Scientist: The target is the HD domain-containing protein from Protofrankia.

Target sequence: MNTAGELALQVLHERAGAIGTPLERHSERVYELAVLLAPTADRELLRVAALMHDIGVLEPLGRTAYVTVGAERARGLLESCGWQAERIRSCADAVARHHELRRQIGRGVEVEAIRRADLIDLSSGLIRFGVLRADVQAVSARHPRRGFTVALARIVGRLVLHAPRSLPVVFRPPT

Starting minibinder sequence: MSEEELKPKVKEAIKKLLNSKNPPDALLVFKLVLKLGMKREGVSDEESKKIIKEVLEIIKKYIEKNYPDLLEYFKEYFKED

Computed backbone of the complex, before any changes:
Amino acid sequence: MNTAGELALQVLHERAGAIGTPLERHSERVYELAVLLAPTADRELLRVAALMHDIGVLEPLGRTAYVTVGAERARGLLESCGWQAERIRSCADAVARHHELRRQIGRGVEVEAIRRADLIDLSSGLIRFGVLRADVQAVSARHPRRGFTVALARIVGRLVLHAPRSLPVVFRPPT
Amino acid sequence: MSEEELKPKVKEAIKKLLNSKNPPDALLVFKLVLKLGMKREGVSDEESKKIIKEVLEIIKKYIEKNYPDLLEYFKEYFKED
């Protein structure tokens, strides 16, 4: 029987391609960075959250924000694995909130670790939250960035054209 | 612009965005992150300019349609370097 993390990785493998393959590597980098940020946290929760956090951009775009689609996909996967409700909610929160600019410490250590890890990777390690530059470099050596920035440009273009309300919070107009 | 010239600009822009949530800061950060990332990932300068121009044009059309009052503020960010 596969672990929840193995099932999440399989979901990404099924979506390999010009966007999906660099996103899988990005998700692996986010996992490793989240473990460095929160070494005593629920490691399998971090694994599933990292692997599933961007899955919504690999699905057909619709009215539901892609982070919400990803959170619901993670929830369904974890329910099938028999996880307890609070553990499922924390993982889904980590996925749903990974683009928040404000700290999410009140939502648990795993949610904040995923948020910070994603920012480290998106900034190419220029923002590190205390993770050593050498450790960020080692993570990127294990999971190369080739094709990632082109994929990111394509994803943002798709979101602007087809689901602009799903744009990461950094692109949303102030309310 | 060389990678060494880009790094401090990207870092400063990200820090500014994290403090303000200003849409023009987000576009600047996006443009700079694309430039740095593509250079580091071995994309030629010619191909990088093409891809960035294409996505910025999509964003520009979106802003023209939905937030026309902001277009003048973003104008400098759509110019090619």

Colleague: Every structure and outcome here is a computed view of the interface, with nothing measured in a lab.

Scientist: What happens in the first round, with K7S+A26I+F30L+L34F?

Colleague: Lys7, in the binder's first helix, rests on target Leu126. In its second helix, Ala26 meets target Val170 and Phe171, Phe30 meets Val156 and Phe171, and Leu34 meets Thr149 and Ala153. The modelled interaction gets weaker. Phe34 reaches additionally to Leu152 and Val156, but Ser7 loses its contact, Ile26 keeps only Val170 and Leu30 only Phe171. Those losses may outweigh the gain, though no mutation is isolated.

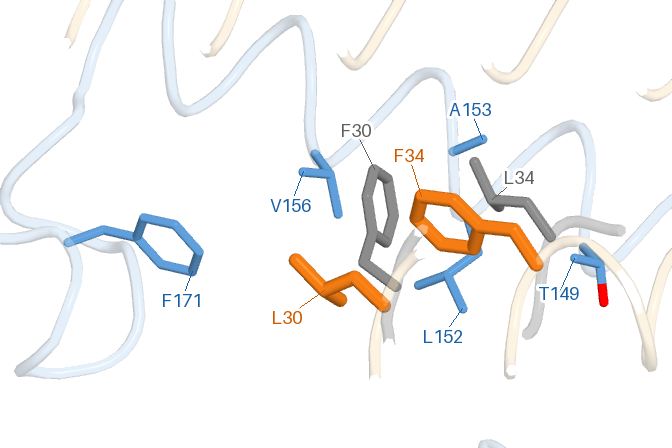
L34F and F30L near target Thr149, Leu152, Ala153, Val156 and Phe171, with old side chains gray, new ones orange and target residues blue. The close-ups each come from a single predicted structure, whose polar contacts are dashed; the discussion ignores those that don't recur across predictions.

Scientist: The starting design remains the template, then. What about K7F+P24E+F30L+M38F?

Colleague: Besides Lys7 and Phe30, this changes two second-helix residues: Pro24, which has no stable contact, and Met38, which lies against target Thr149 and Val150. Computed binding goes down sharply. Phe7 and Phe38 keep their predecessors' partners and Glu24 stays free, but Leu30 holds only Val156, and binder Ile51 loses target Val150. F30L is common to both rounds, which makes it a suspect without proving anything.

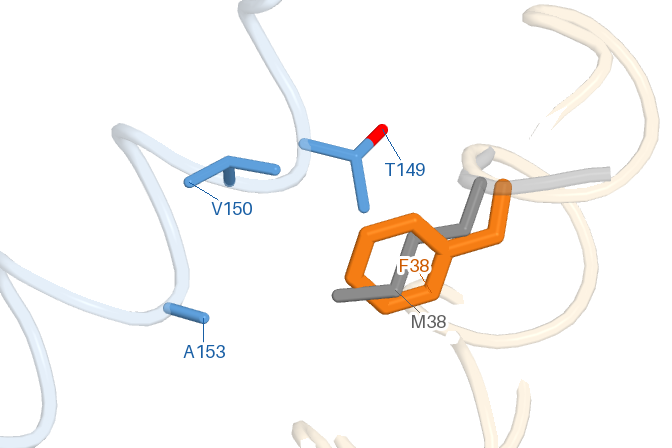
M38F beside target Thr149, Val150 and Ala153.

Scientist: And V10I+K11R+L17F+V55F?

Colleague: In the first helix, Val10 and Lys11 touch target Leu126, and Leu17 touches Val170. Val55, in the third helix, grazes target Ala153 and Gly157. The result is level with the template in silico, so it isn't kept. Ile10, Arg11 and Phe17 retain the same partners, while Phe55 meets target Val156. The larger side chains seem to fit without adding a net benefit.

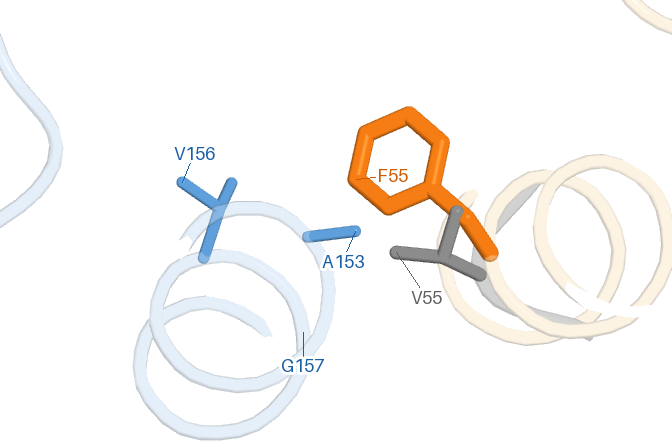
V55F with target Ala153, Val156 and Gly157.

Scientist: What does L18Y+K21L+E41Q+V43M disturb?

Colleague: Binder Leu18 brushes target Leu101, loop residue Lys21 leans on it, and loop residue Val43 skims target Val150. Glu41, in the second helix, forms a salt bridge with target Arg145 and hydrogen bonds with the Thr149 side chain and the backbone of Phe148 and Thr149. The set is computed to be highly unfavorable, and the binder can no longer be placed reliably. Glutamine lacks the charge for that salt bridge, so E41Q is a plausible cause, but the other mutations could contribute.

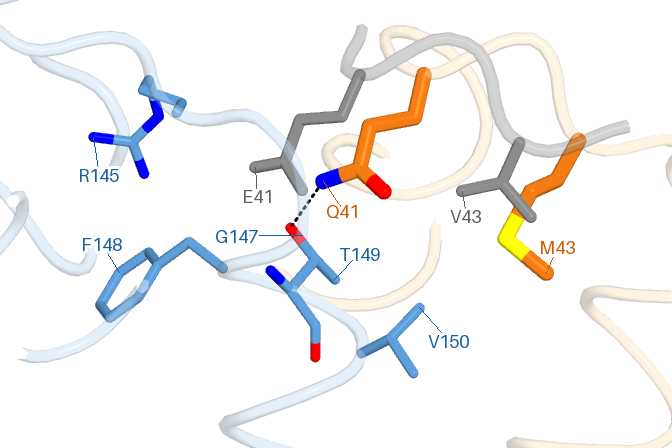
E41Q and V43M near target Arg145, Gly147, Phe148, Thr149 and Val150.

Scientist: How does G37A do alone?

Colleague: Gly37, in the second helix, only just reaches target Thr149. The variant underperforms by a wide margin in silico. Ala37 now presses on Thr149, while binder Leu34 loses target Ala153 and Leu17 loses Val170. Glycine probably lets this helix lie so close to the target that even a methyl group displaces it. A new contact can cost more than it gives.

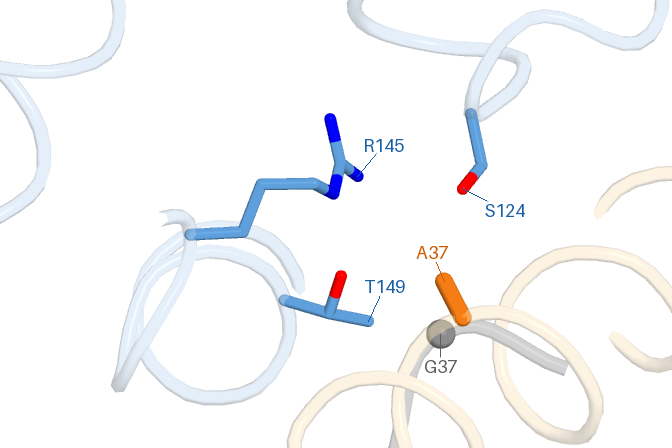
G37A with target Ser124, Arg145 and Thr149.

Scientist: Next is P24I, at a position with no lasting target contact. What follows?

Colleague: The modelled interaction gets stronger, and this becomes the template. Ile24 makes no lasting contact either. Neighboring Pro23 gains target Val170, while binder Leu17 loses it and Phe30 loses target Phe171. The contacts don't explain the gain. Replacing proline may change how the start of the second helix sits, although P24E was part of an unfavorable set.

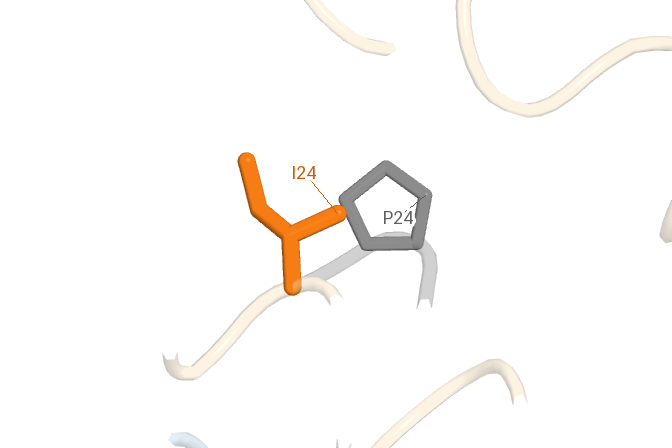
P24I, with no target residue close enough to be drawn.

Scientist: On that template, what about V55L, where the valine grazes target Ala153 and Gly157?

Colleague: It is inferior by the score. Leu55 settles against Ala153 and Val156, but binder Lys7, Ile14 and Lys21 lose target Leu126, Ser123 and Leu101, respectively. A local gain may shift the binder at the expense of distant contacts. Size alone is a poor explanation, since phenylalanine was tolerated here alongside other mutations.

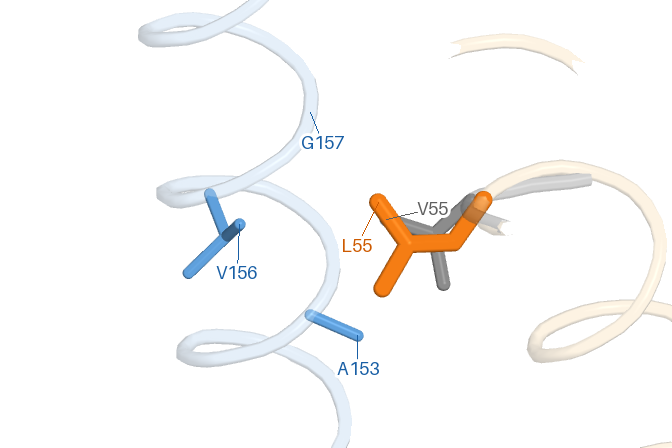
V55L against target Ala153, Val156 and Gly157.

Scientist: And Y67R, in the loop after the third helix?

Colleague: Tyr67 makes only glancing contact with target Pro173. Computed binding is essentially unchanged, and the template stays. Arg67 finds no regular partner, which suggests the tyrosine ring contributes little at this edge.

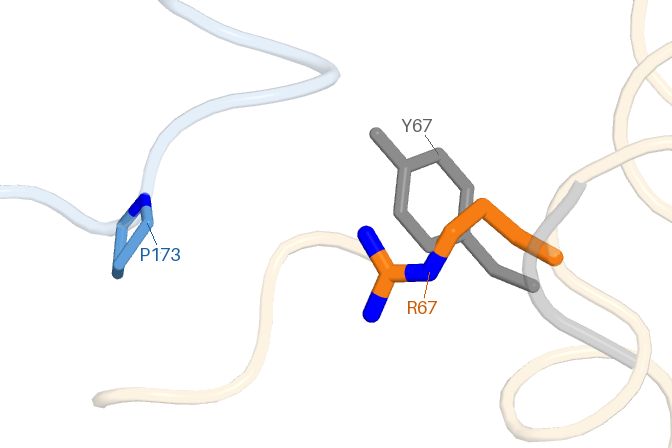
Y67R near target Pro173.

Scientist: K7E reverses a charge on the residue lying against target Leu126. Does it matter?

Colleague: The two designs tie by the score, so Lys7 stays. Glu7 still lies against Leu126. That contact probably uses the carbon stem that both side chains share, leaving the charge at the tip unimportant.

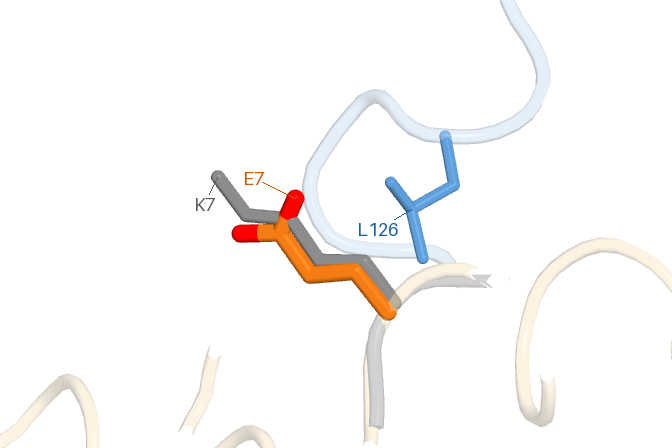
K7E beside target Leu126.

Scientist: Leu36, in the second helix, also touches target Leu126. What does L36T do?

Colleague: Computed binding goes down. Thr36 no longer holds that contact, and binder Ile14 and Lys21 lose target partners too. Threonine is shorter and more polar, so it likely leaves the hydrophobic Leu126 less well covered.

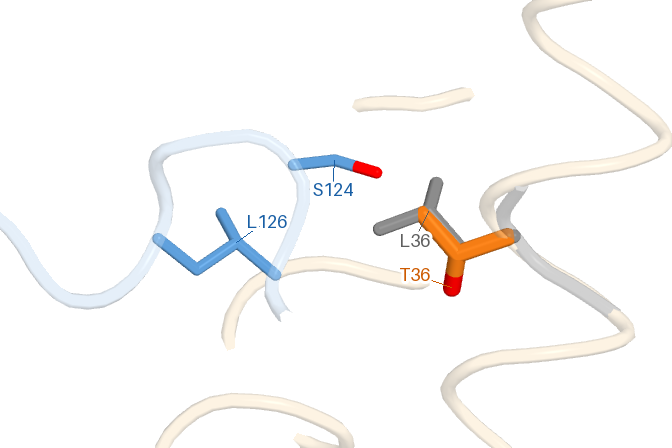
L36T with target Ser124 and Leu126.

Scientist: What about L17F by itself?

Colleague: In this template, Leu17 sits against target Leu101. The modelled interaction is about as strong as before, and the mutation isn't kept. Phe17 has no consistent partner, so the Leu101 contact appears dispensable here.

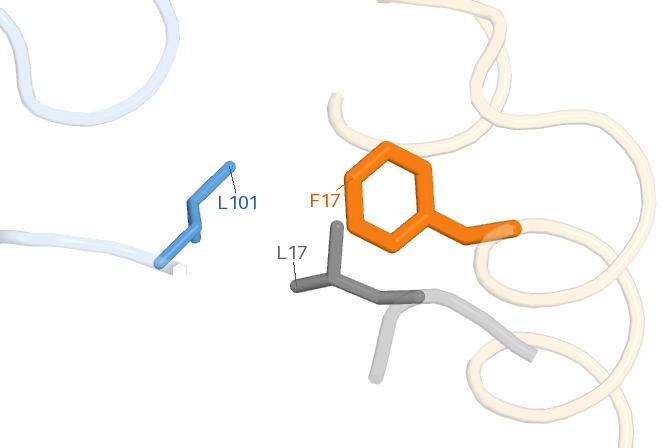
L17F near target Leu101.

Scientist: How about K7L+L34E+L36Y+R40K?

Colleague: Lys7 and Leu36 flank target Leu126, Leu34 covers target Thr149 and Ala153, and Arg40, in the second helix, hydrogen bonds to the backbone of target Ser124. This is far inferior by the score. Leu7 keeps Leu126 and Tyr36 meets both it and Ser124, but Glu34 loses Thr149 and Lys40 scarcely reaches Ser124. Putting a carboxylate against a largely nonpolar surface makes L34E a likely culprit, though it isn't tested alone.

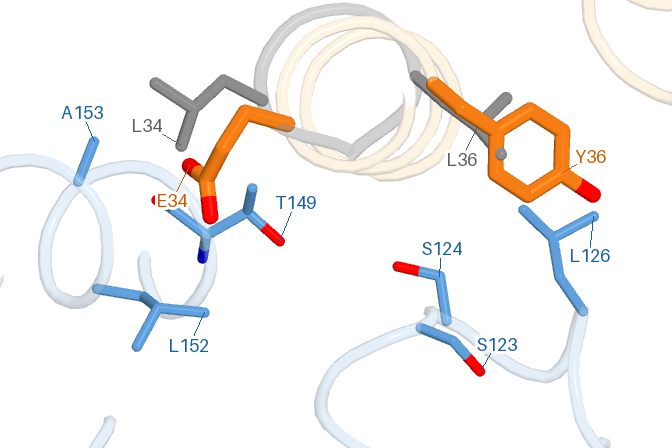
L34E and L36Y among target Ser123, Ser124, Leu126, Thr149, Leu152 and Ala153.

Scientist: R40I replaces the arginine that bonds to target Ser124. What is the result?

Colleague: It performs on a par with the template in silico and isn't adopted. Ile40 only brushes Ser124, and its side chain cannot hydrogen bond. The original bond may be worth little, as is common where water competes for the same groups.

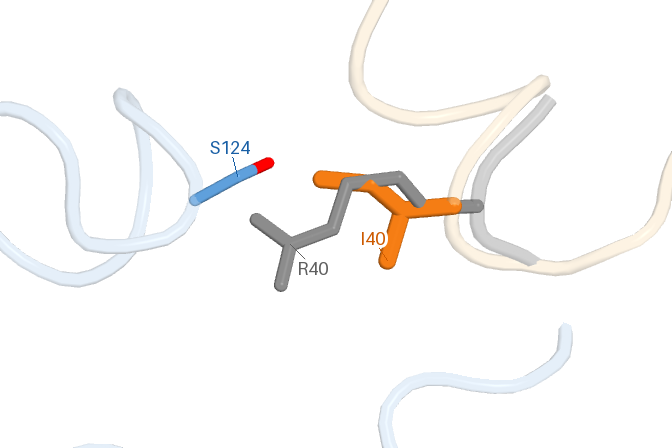
R40I beside target Ser124.

Scientist: And E54D, in the third helix?

Colleague: Glu54 has no persistent target contact. Computed binding holds steady, so the template does too. Asp54 is likewise free, and shortening the side chain while keeping its charge alters no contacts.

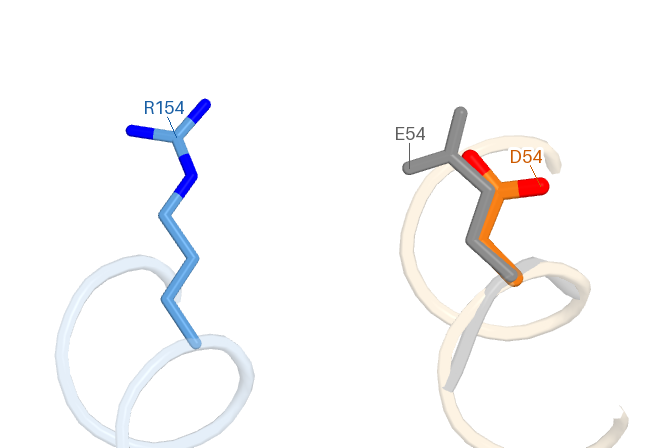
E54D near target Arg154.

Scientist: What comes of L17F+R40K+Y67R+K75D?

Colleague: Leu17 touches target Leu101, Arg40 bonds to target Ser124, Tyr67 skims target Pro173, and Lys75, in the fourth helix, has no regular partner. The combination outperforms the template in silico and replaces it. Phe17 now rests on Leu101 and Lys40 on Ser124, Arg67 hydrogen bonds to the backbone of target Val170, and Asp75 stays free. The new bond may help, but L17F and Y67R were each neutral alone, and R40K and K75D aren't isolated. The credit belongs to the set.

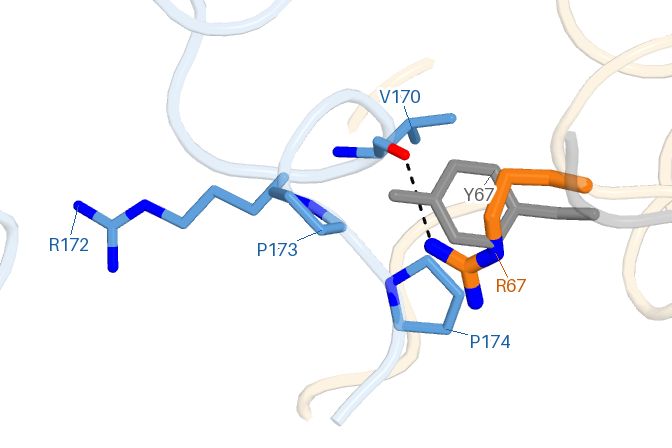
Y67R with target Val170, Arg172, Pro173 and Pro174.

Scientist: From there, what does E57K do?

Colleague: Glu57, in the third helix, doesn't engage the target. The swap is computed to be neutral and isn't carried forward. Lys57 doesn't engage it either, so the charge is probably too far away to matter.

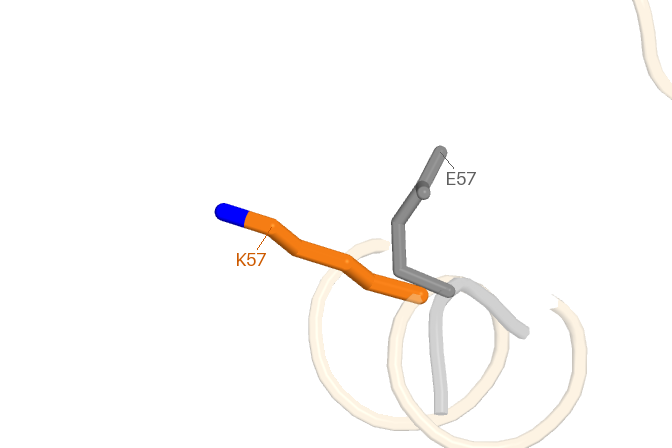
E57K, with no target residue near enough to be drawn.

Scientist: And K40I, now that Lys40 leans on target Ser124?

Colleague: The modelled interaction is much the same, and lysine stays. Ile40 hardly touches Ser124. As with R40I, this suggests the position needs neither a positive charge nor close contact.

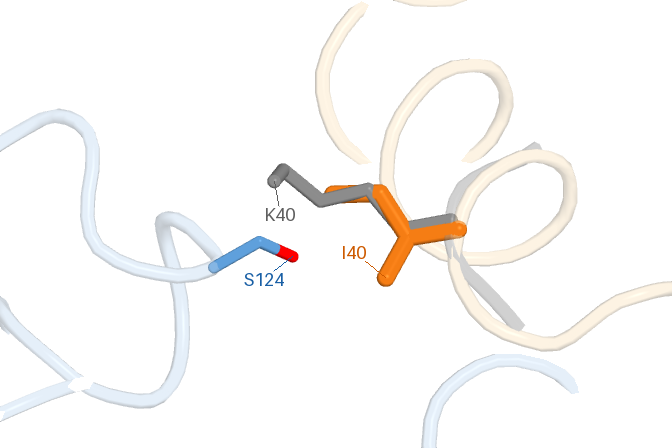
K40I next to target Ser124.

Scientist: What about L27K, in the second helix?

Colleague: Leu27 has no stable target contact. Computed binding goes down steeply. Lys27 comes within light contact of target Val170, Phe171, Arg172 and Pro173, while binder Tyr62 loses its hydrogen bond to the Phe171 backbone. The lysine may unsettle that loop by bringing a charge near nonpolar residues and an arginine, or the leucine may support the binder's own fold.

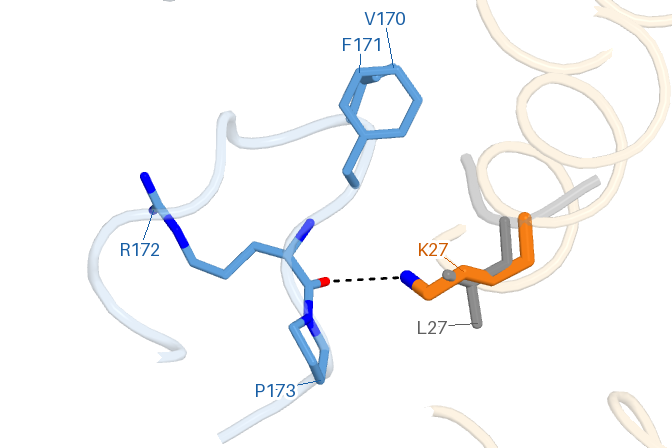
L27K near target Val170, Phe171, Arg172 and Pro173.

Scientist: Which design comes out best overall?

Colleague: The one carrying L17F+P24I+R40K+Y67R+K75D. It outperforms the starting design in silico, and its interface is predicted with confidence.

Final sequence: MSEEELKPKVKEAIKKFLNSKNPIDALLVFKLVLKLGMKKEGVSDEESKKIIKEVLEIIKKYIEKNRPDLLEYFDEYFKED

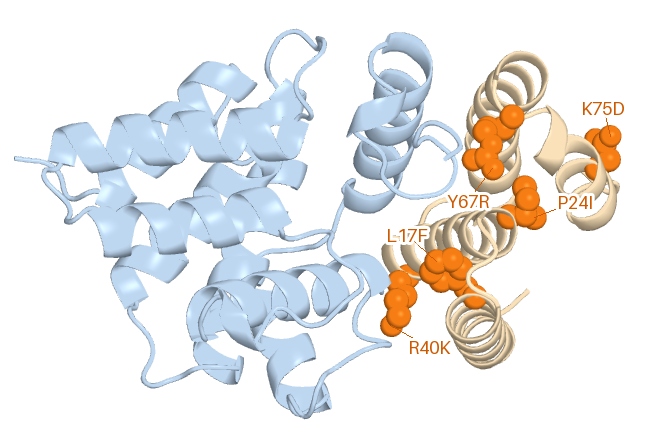
The whole final complex, with the target pale blue, the binder pale orange and side chains that differ from the start as orange spheres.

Scientist: So what does this target want from a binder?

Colleague: The predictions favor hydrophobic cover along the target helix from Thr149 to Leu161, supplied by binder Phe30, Leu34, Met38, Ile51, Ile58 and Tyr62, though these aren't tested individually. Glycine at binder position 37 appears to permit a close approach. Beside it, the acidic Glu41 pairs with target Arg145 and the backbone of Phe148 and Thr149, and looks worth preserving.

Target Leu126 seems to want nonpolar company, with leucine favored over threonine at binder position 36. The target's Val170 and Phe171 offer backbone hydrogen bonds to binder Arg67 and Tyr62. Isoleucine is favored over proline at binder position 24, for reasons the contacts don't show, while positions 7, 40, 54 and 57 tolerate the single swaps tried.

The predictions argue against even a methyl group at binder position 37, lysine at 27, leucine at 55 and, less certainly, a charge at 34 or a smaller side chain at 30. They favor preserving the fit of the whole interface over adding contacts at one spot.